# Side-chain changes at a nanobody interface with ClpS

The target was the ATP-dependent Clp protease adapter protein ClpS.

Target sequence: MADSDKHGDEGPSTGVVVKAKPKTKKPSMYKVLMLNDDYTPMEFVVHVLERFFNKNREEATRIMLHVHRRGVGVCGVFTYEVAETKVTQVMDFARQHQHPLQCTLEKD

Starting nanobody, numbered sequentially along its chain: QLQLVESGGGLVQAGGSMRLSCAASGSISSLFMGWHRQAPGKQRELVAAIFEGFIYYDDSVKGRFTISRDNTKNTVYLQMNSLKVEDTAVYYCARLTYGDNGPDYWGQGTQVTVSS

Here is the predicted structure of the unmutated complex.
Amino acid sequence: MADSDKHGDEGPSTGVVVKAKPKTKKPSMYKVLMLNDDYTPMEFVVHVLERFFNKNREEATRIMLHVHRRGVGVCGVFTYEVAETKVTQVMDFARQHQHPLQCTLEKD
Amino acid sequence: QLQLVESGGGLVQAGGSMRLSCAASGSISSLFMGWHRQAPGKQRELVAAIFEGFIYYDDSVKGRFTISRDNTKNTVYLQMNSLKVEDTAVYYCARLTYGDNGPDYWGQGTQVTVSS
Repeated sequence: MADSDKHGDEGPSTGVVVKAKPKTKKPSMYKVLMLNDDYTPMEFVVHVLERFFNKNREEATRIMLHVHRRGVGVCGVFTYEVAETKVTQVMDFARQHQHPLQCTLEKD
Repeated sequence: QLQLVESGGGLVQAGGSMRLSCAASGSISSLFMGWHRQAPGKQRELVAAIFEGFIYYDDSVKGRFTISRDNTKNTVYLQMNSLKVEDTAVYYCARLTYGDNGPDYWGQGTQVTVSS
């Protein structure tokens, strides 16, 4: 029933684990925003939302129509690295299909 | 490339009905299709849309307008019932782009005039 709570140091004791302070704080979260444009077909935007933001067809269509009406909409909220990856993936995919679709990120 | 031709507009009394048709030069089965309208002095507004099993209506026409399509005829329809003077506009069929001012995915438009 003794457990080992170990760290690495020294002395005559068995492993003792030490010190892991200070504690990291909760990471900042970022919104990925999709921007309206006049040239990207609506069905392409729906497909992007399904593929990169894991939305089902109904939800993806609703988000797309929101961006159509308001000029911008939130696709999801992620940590910085994930949000940045999503922005890059969407932009690369849109350009591969010759659409000017833009997205960006903003601290939540 | 896709050519769209609207038809079916005209003059109608308030409370009446009218059906618009939009004939496409190619397949529309995988496209987000819809109807916009533009009243004098106003911007075009999306009235109704259809994409596979999804249908959208603007609040001003819900319950009065019905969008449908026939993929074998490459045609989109807008059935307009209980028409109001405020529905007076040029109606445009379109393959919908994300914004309203995109390239030539629009038909020529058909005028609908609702008299009191």

Every structure and effect described here came from a computational prediction of the interface, not from measurement.

## The CDR3 loop and its neighbours in CDR1 and CDR2

The first variant was Y56A/L96M. In the starting binder, Y56 lay against target L65 and hydrogen-bonded to target R69, while L96 touched target M42 and shared a backbone hydrogen bond with it. The model reported impaired binding and could not place the variant reliably. Losing the tyrosine contacts may have mattered, but the two effects could not be separated. The starting design remained the parent, the best design so far.

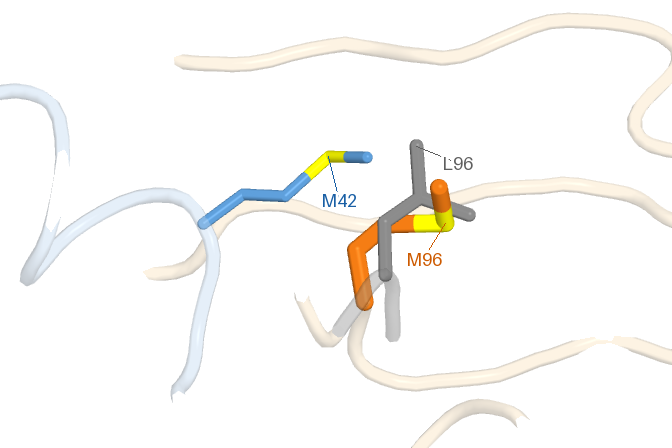
L96M beside target M42, with the old side chain in gray, the new one in orange and the target in blue. Only one of the repeated predictions is pictured each time, with dashes for its possible hydrogen bonds; the description keeps to bonds found in a majority of the models.

T97G/G99S altered two CDR3 residues. Binder T97 touched target Y39 and T40 and hydrogen-bonded to the backbone of target D38, while binder G99 paired backbone to backbone with target D37. Bearing these changes, the binder was predicted to bind less strongly. No dependable pose emerged. Glycine removed the threonine side chain, and serine may have crowded a close backbone approach.

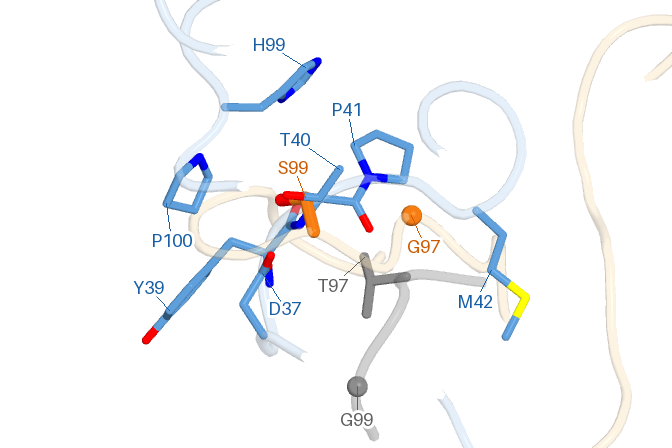
T97G/G99S laid onto the parent's pose, near target D37, Y39 and T40.

F32I changed a CDR1 residue whose ring rested on target M42, T61 and M64 and whose backbone bonded to target E43. Next to the parent, this variant was expected to bind worse. Its placement was uncertain, but a shorter, branched side chain probably could not span those helical residues as the ring did.

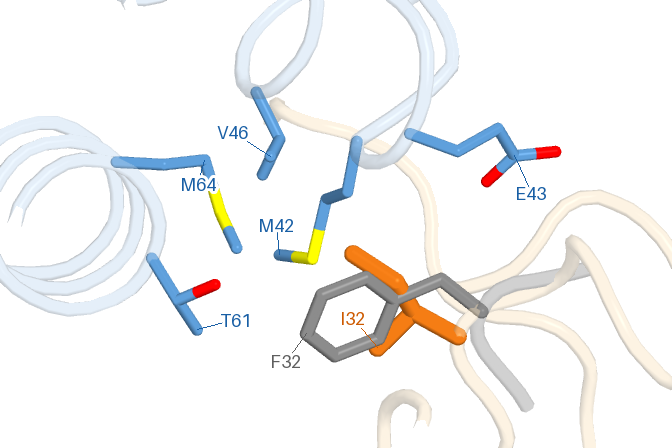
F32I among target M42, E43, V46, T61 and M64.

G99Y/G102L replaced two binder glycines that made backbone hydrogen bonds with target D37 and D38, respectively. The pair rendered the binder less potent in the prediction, with no well-defined complex. Glycine permits tight turns and close approaches, so bulk at either position may have distorted the loop.

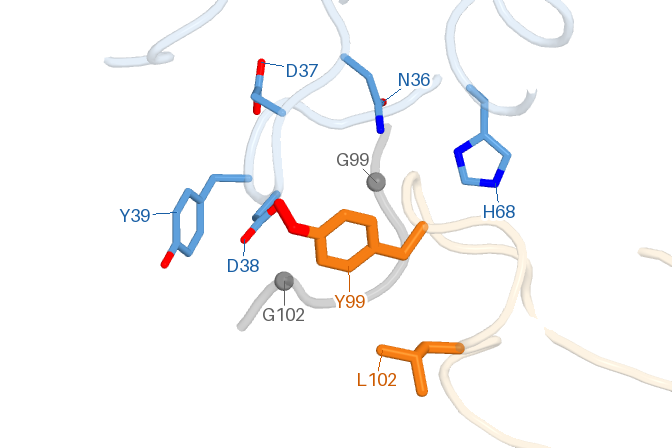
G99Y/G102L beside target N36, D37, D38, Y39 and H68.

## The pocket around target V45 and the helical face

Y98W/G99Y paired the same change opposite target D37 with one at the binder's most enclosed contact. Y98 filled a pocket lined by target M34, L35, N36, D37, T40, V45, M64, V67 and L101, and its backbone bonded to target T40 and H68. According to the model, binding decreased. The variant had no trustworthy pose. Tryptophan may have been too large, although G99Y alone could have been responsible.

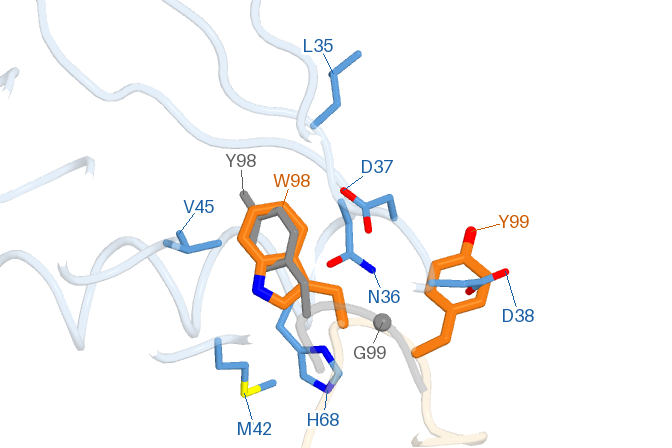
Y98W/G99Y with target L35, N36, D37, V45 and H68.

F54L/Y98R exchanged that pocket tyrosine along with binder F54, which leaned on target T61 and L65. The computed verdict was weaker binding, and the geometry was left unresolved. Burying a charge among largely nonpolar residues is usually costly, which made arginine a plausible cause, though the lost F54 ring could also have contributed.

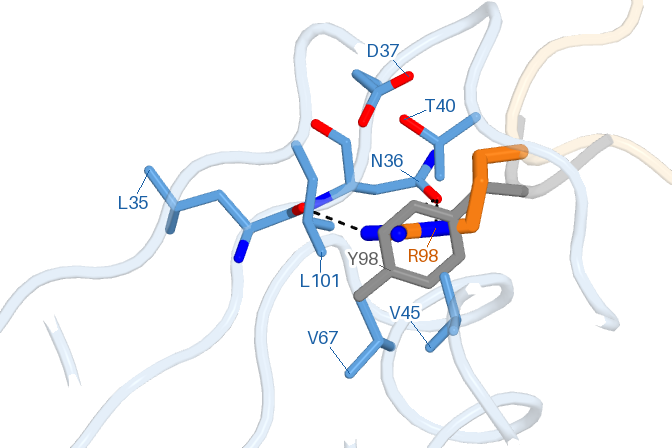
Y98R amid target L35, N36, D37, T40, V45, V67 and L101.

F54Y added a hydroxyl to the binder ring lying on target T61 and L65. The model indicated essentially unaltered binding. Tyrosine kept both contacts and gained none, suggesting that the ring did the work and the hydroxyl was merely tolerated. The change was not kept.

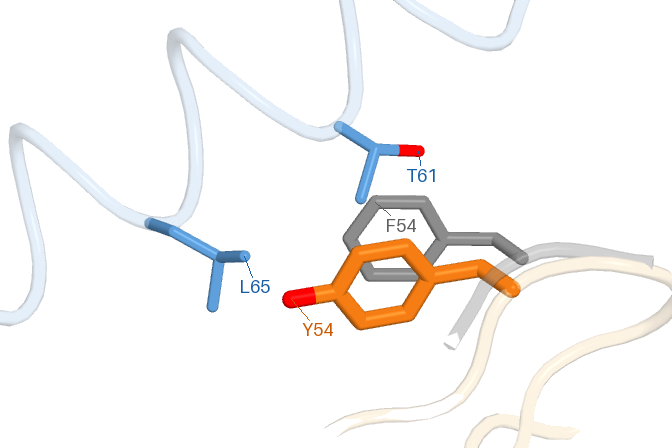
F54Y against target T61 and L65.

F51V shortened a CDR2 side chain that touched target E43, V46 and R57. With valine there, the binder was predicted to bind less strongly. It could not be positioned with confidence. Valine probably lacked the reach to cover target V46 and the nonpolar stems of its two charged neighbours.

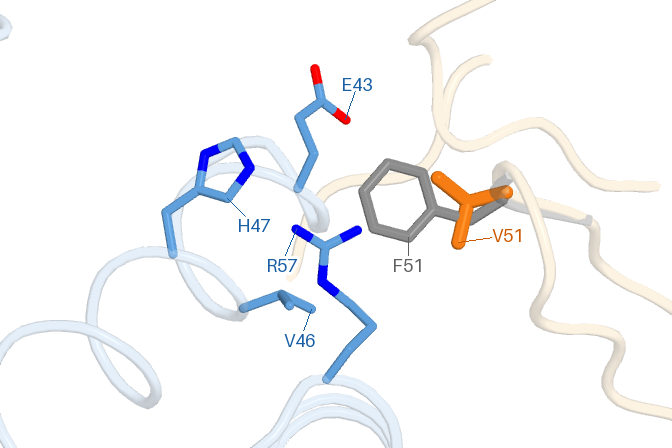
F51V laid onto the parent's pose, near target E43, V46, H47 and R57.

F51Y/N101R changed the same ring together with binder N101, which rested against target D38. Compared with the parent, this variant bound better in the model and became the new parent. Y51 kept the ring's contacts and added a hydrogen bond to target R57. R101 still touched target D38 and gained a backbone hydrogen bond to it. Elsewhere, binder D100 lost its bond to target H68, and binder P103 left target Y39. Either new bond, or a positive charge near an acidic loop, might have explained the gain.

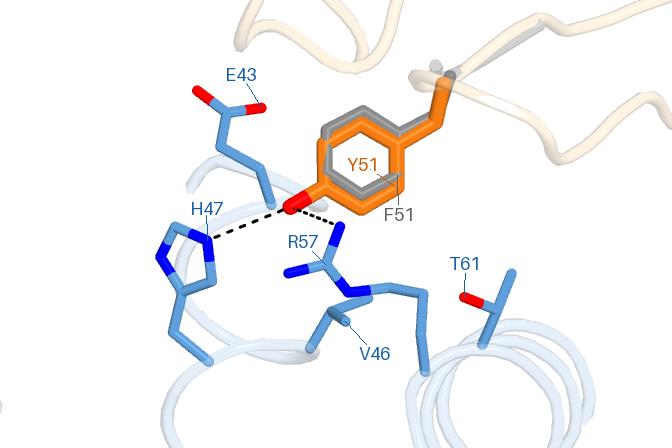
F51Y with target E43, V46, H47, R57 and T61.

## The rim of the pocket

F54H/D100Q altered binder F54, which lay on target T61 and L65, and binder D100, which now only grazed target D38. These changes made the binder far less potent in the prediction, and no reliable pose remained. Histidine may have been too polar for a patch that accepted phenylalanine and tyrosine, but an effect of D100Q could not be excluded.

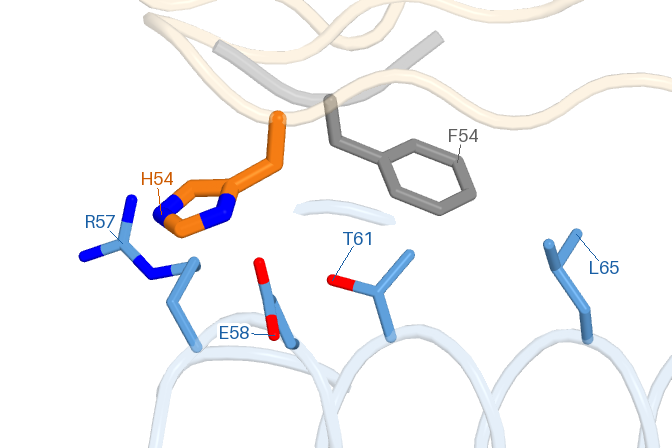
F54H near target R57, E58, T61 and L65.

F32L/R95M changed two binder residues that engaged target E43. F32 bonded to it through the backbone while covering target M42, T61 and M64, and R95 formed a salt bridge with it while touching target P41. According to the model, binding fell sharply. The bound arrangement was uncertain. Methionine could not replace the charge and leucine offered less surface than the ring, so both losses may have counted.

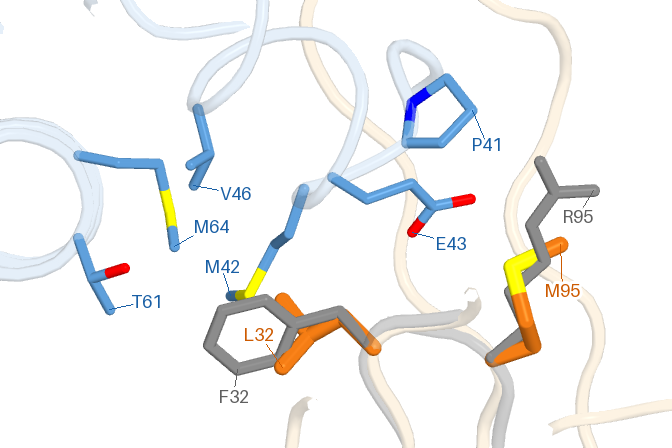
F32L/R95M laid onto the parent's pose, with target P41, M42, E43, T61 and M64.

G99A added just a methyl group where the binder backbone bonded to target D37. The prediction was worse binding, without a settled pose. This single change suggested that the position needed glycine, either for space or for its unusual backbone angles, in keeping with the serine and tyrosine variants.

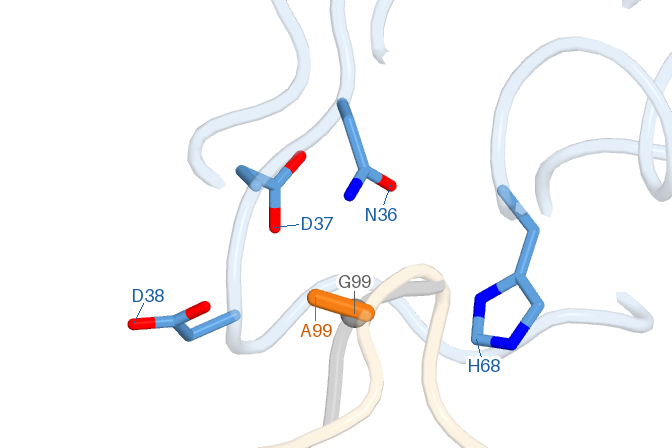
G99A beside target N36, D37, D38 and H68.

## The pocket and the adjoining target loop

Y98L changed the binder's pocket residue, which in this parent touched target L35, N36, T40, V45, M64, V67 and L101. The model reported greatly improved binding, and the variant became the parent. L98 kept the backbone bonds to target T40 and H68 and nestled against target N36, V45, M64 and V67, while binder T97 gained packing against target D38. Leucine touched fewer residues, so fit apparently mattered more than size. A compact nonpolar group may have entered without strain and without a hydroxyl to bury.

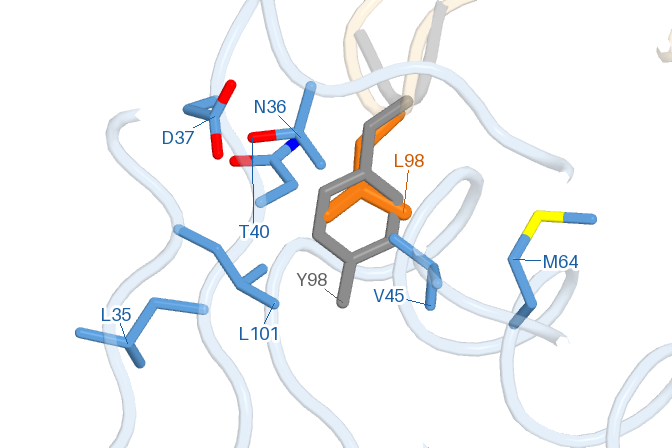
Y98L among target L35, N36, D37, T40, V45, M64 and L101.

L96F/P103W enlarged binder L96, which met target M42 through both packing and a backbone bond, and binder P103, which had no persistent contact. Carrying both, the binder was expected to bind much less strongly. F96 nevertheless kept both interactions, W103 found no steady partner, and binder Y56 regained contact with target L65. The contacts did not explain the drop.

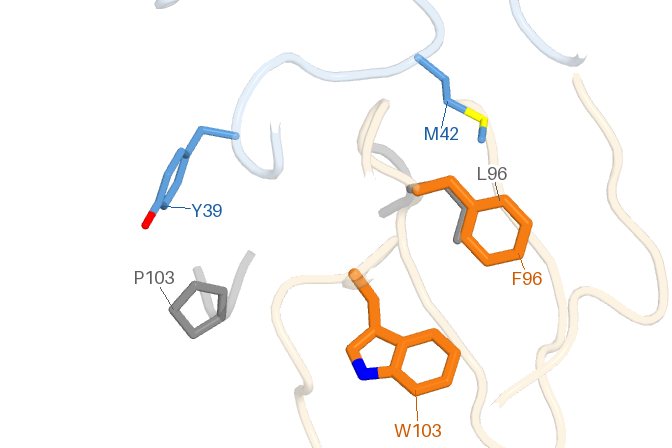
L96F/P103W near target Y39 and M42.

R95Y/T97W put aromatic residues at two other CDR3 positions. R95 had touched target P41 and formed the salt bridge with target E43, while T97 had lain along target D38, Y39 and T40, bonding to the D38 backbone. Relative to the parent, the variant was predicted to bind worse. Y95 touched and hydrogen-bonded to target E43, and W97 covered target Y39, T40 and P41. The salt bridge was gone, as were the bonds from binder positions 97 and 101 to target D38. These losses probably outweighed gains elsewhere, including a backbone bond from binder G99 to target N36.

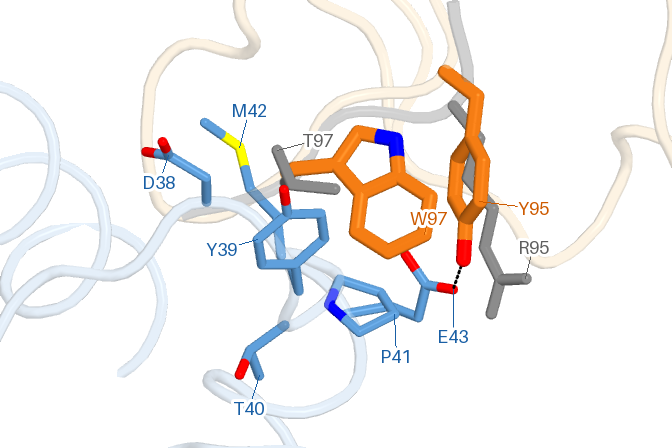
R95Y/T97W along target D38, Y39, T40, P41, M42 and E43.

L98H replaced the binder leucine seated against target N36, V45, M64 and V67. The change left the binder less potent in the model. Histidine kept the backbone bonds, added hydrogen bonds to target N36 and D37 and reached target M34, but lost target V67. Binder Y51 also gained a bond to target H47. The extra bonds may not have repaid the cost of stripping water from a polar ring.

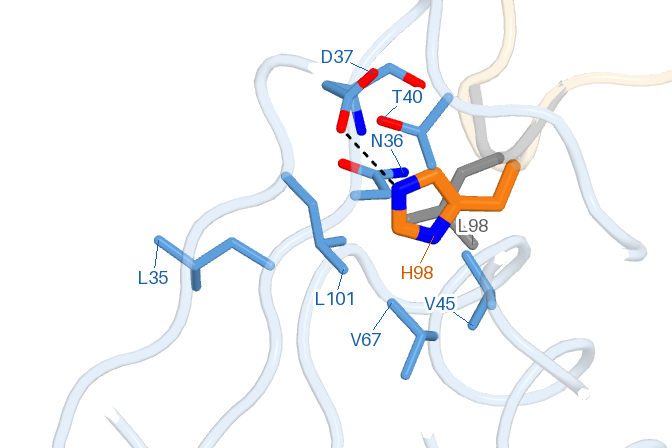
L98H among target L35, N36, D37, T40, V45, V67 and L101.

## The helical face around target E43 and R57

F32Y/R95L changed the binder ring over target M42, T61 and M64 and the binder arginine paired with target E43. According to the model, binding decreased greatly, and no credible pose was found. Every variant lacking R95 had fared worse, which pointed to the salt bridge, although none changed it alone. The added hydroxyl may also have been poorly suited to the target methionines.

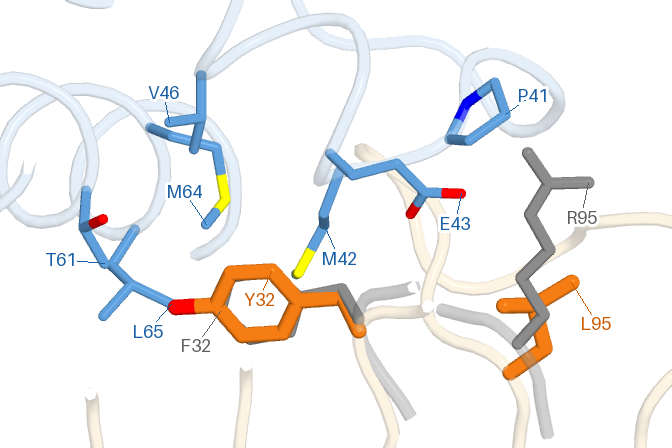
F32Y/R95L with target P41, M42, E43, T61 and M64.

Y51V/D104W altered binder Y51, which covered target E43, V46 and R57 and bonded to the last, and binder D104, which only brushed target Y39. The computed verdict was far weaker binding. V51 made no lasting contact, and binder E52 lost its salt bridge with target R57. W104 settled on target Y39, and binder F32 gained packing against target E43 and V46. As with F51V, removing the ring was the likely problem, though this pair did not isolate it.

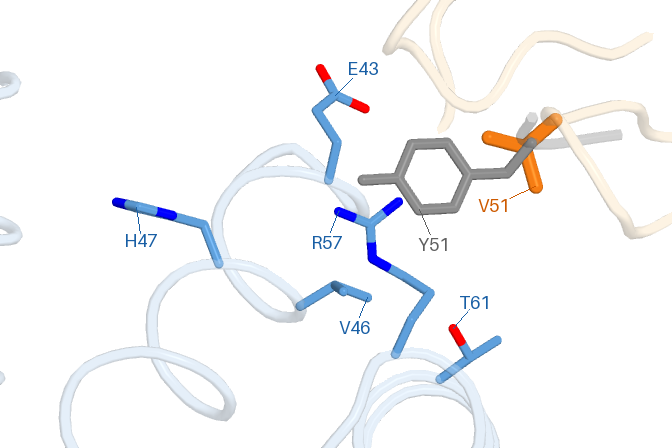
Y51V near target E43, V46, H47, R57 and T61.

Y51F/R101D removed the binder hydroxyl that bonded to target R57 and reversed the charge of the binder residue against target D38. The model showed binding about unchanged, and the parent was retained. F51 kept the ring's packing, while D101 kept the backbone bond to target D38 but no longer packed against it. Binder D100 and P103 picked up contacts with target H68 and Y39, respectively. Neither the hydroxyl nor the positive charge seemed essential in this parent, perhaps because the new contacts compensated.

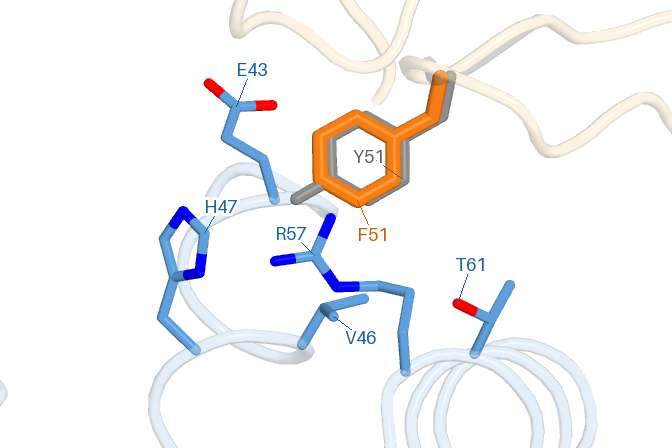
Y51F beside target E43, V46, H47, R57 and T61.

## The interface as a whole

The best design carried F51Y/Y98L/N101R and was predicted to bind far better than the start, with a confidently modelled interface.

Final sequence: QLQLVESGGGLVQAGGSMRLSCAASGSISSLFMGWHRQAPGKQRELVAAIYEGFIYYDDSVKGRFTISRDNTKNTVYLQMNSLKVEDTAVYYCARLTLGDRGPDYWGQGTQVTVSS

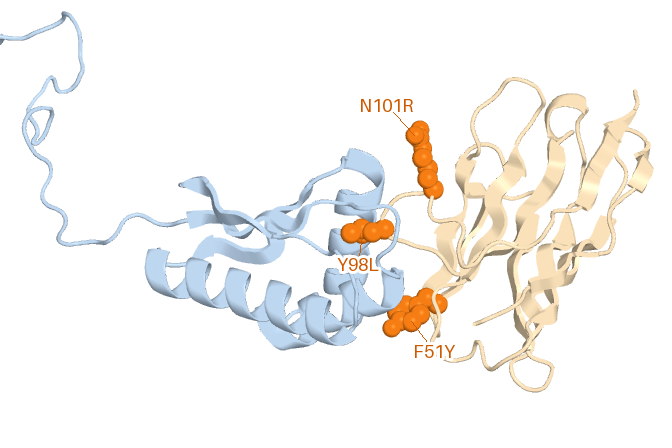
The final complex, with the target in pale blue, the binder in pale orange and the side chains changed by F51Y/Y98L/N101R as orange spheres.

Above all, the predictions favored leucine at binder position 98, in the pocket formed by target N36, V45, M64 and V67. Around it, they favored a CDR3 that followed the target backbone closely, with L96 against target M42, T97 bonded to target D38 and glycine at 99. Binder position 101 appeared to accept either charge.

On the target helices, the preferred binder residues were phenylalanine at 32 and phenylalanine or tyrosine at 51 and 54, supported by salt bridges from R95 to target E43 and from E52 to target R57.

Single changes argued against tyrosine or histidine in place of binder L98, even a methyl at 99, and smaller branched residues at 32 or 51. Paired changes argued, less directly, against tryptophan or arginine at 98, replacing R95, and adding bulky rings elsewhere in CDR3. More contacts alone did not mean stronger predicted binding.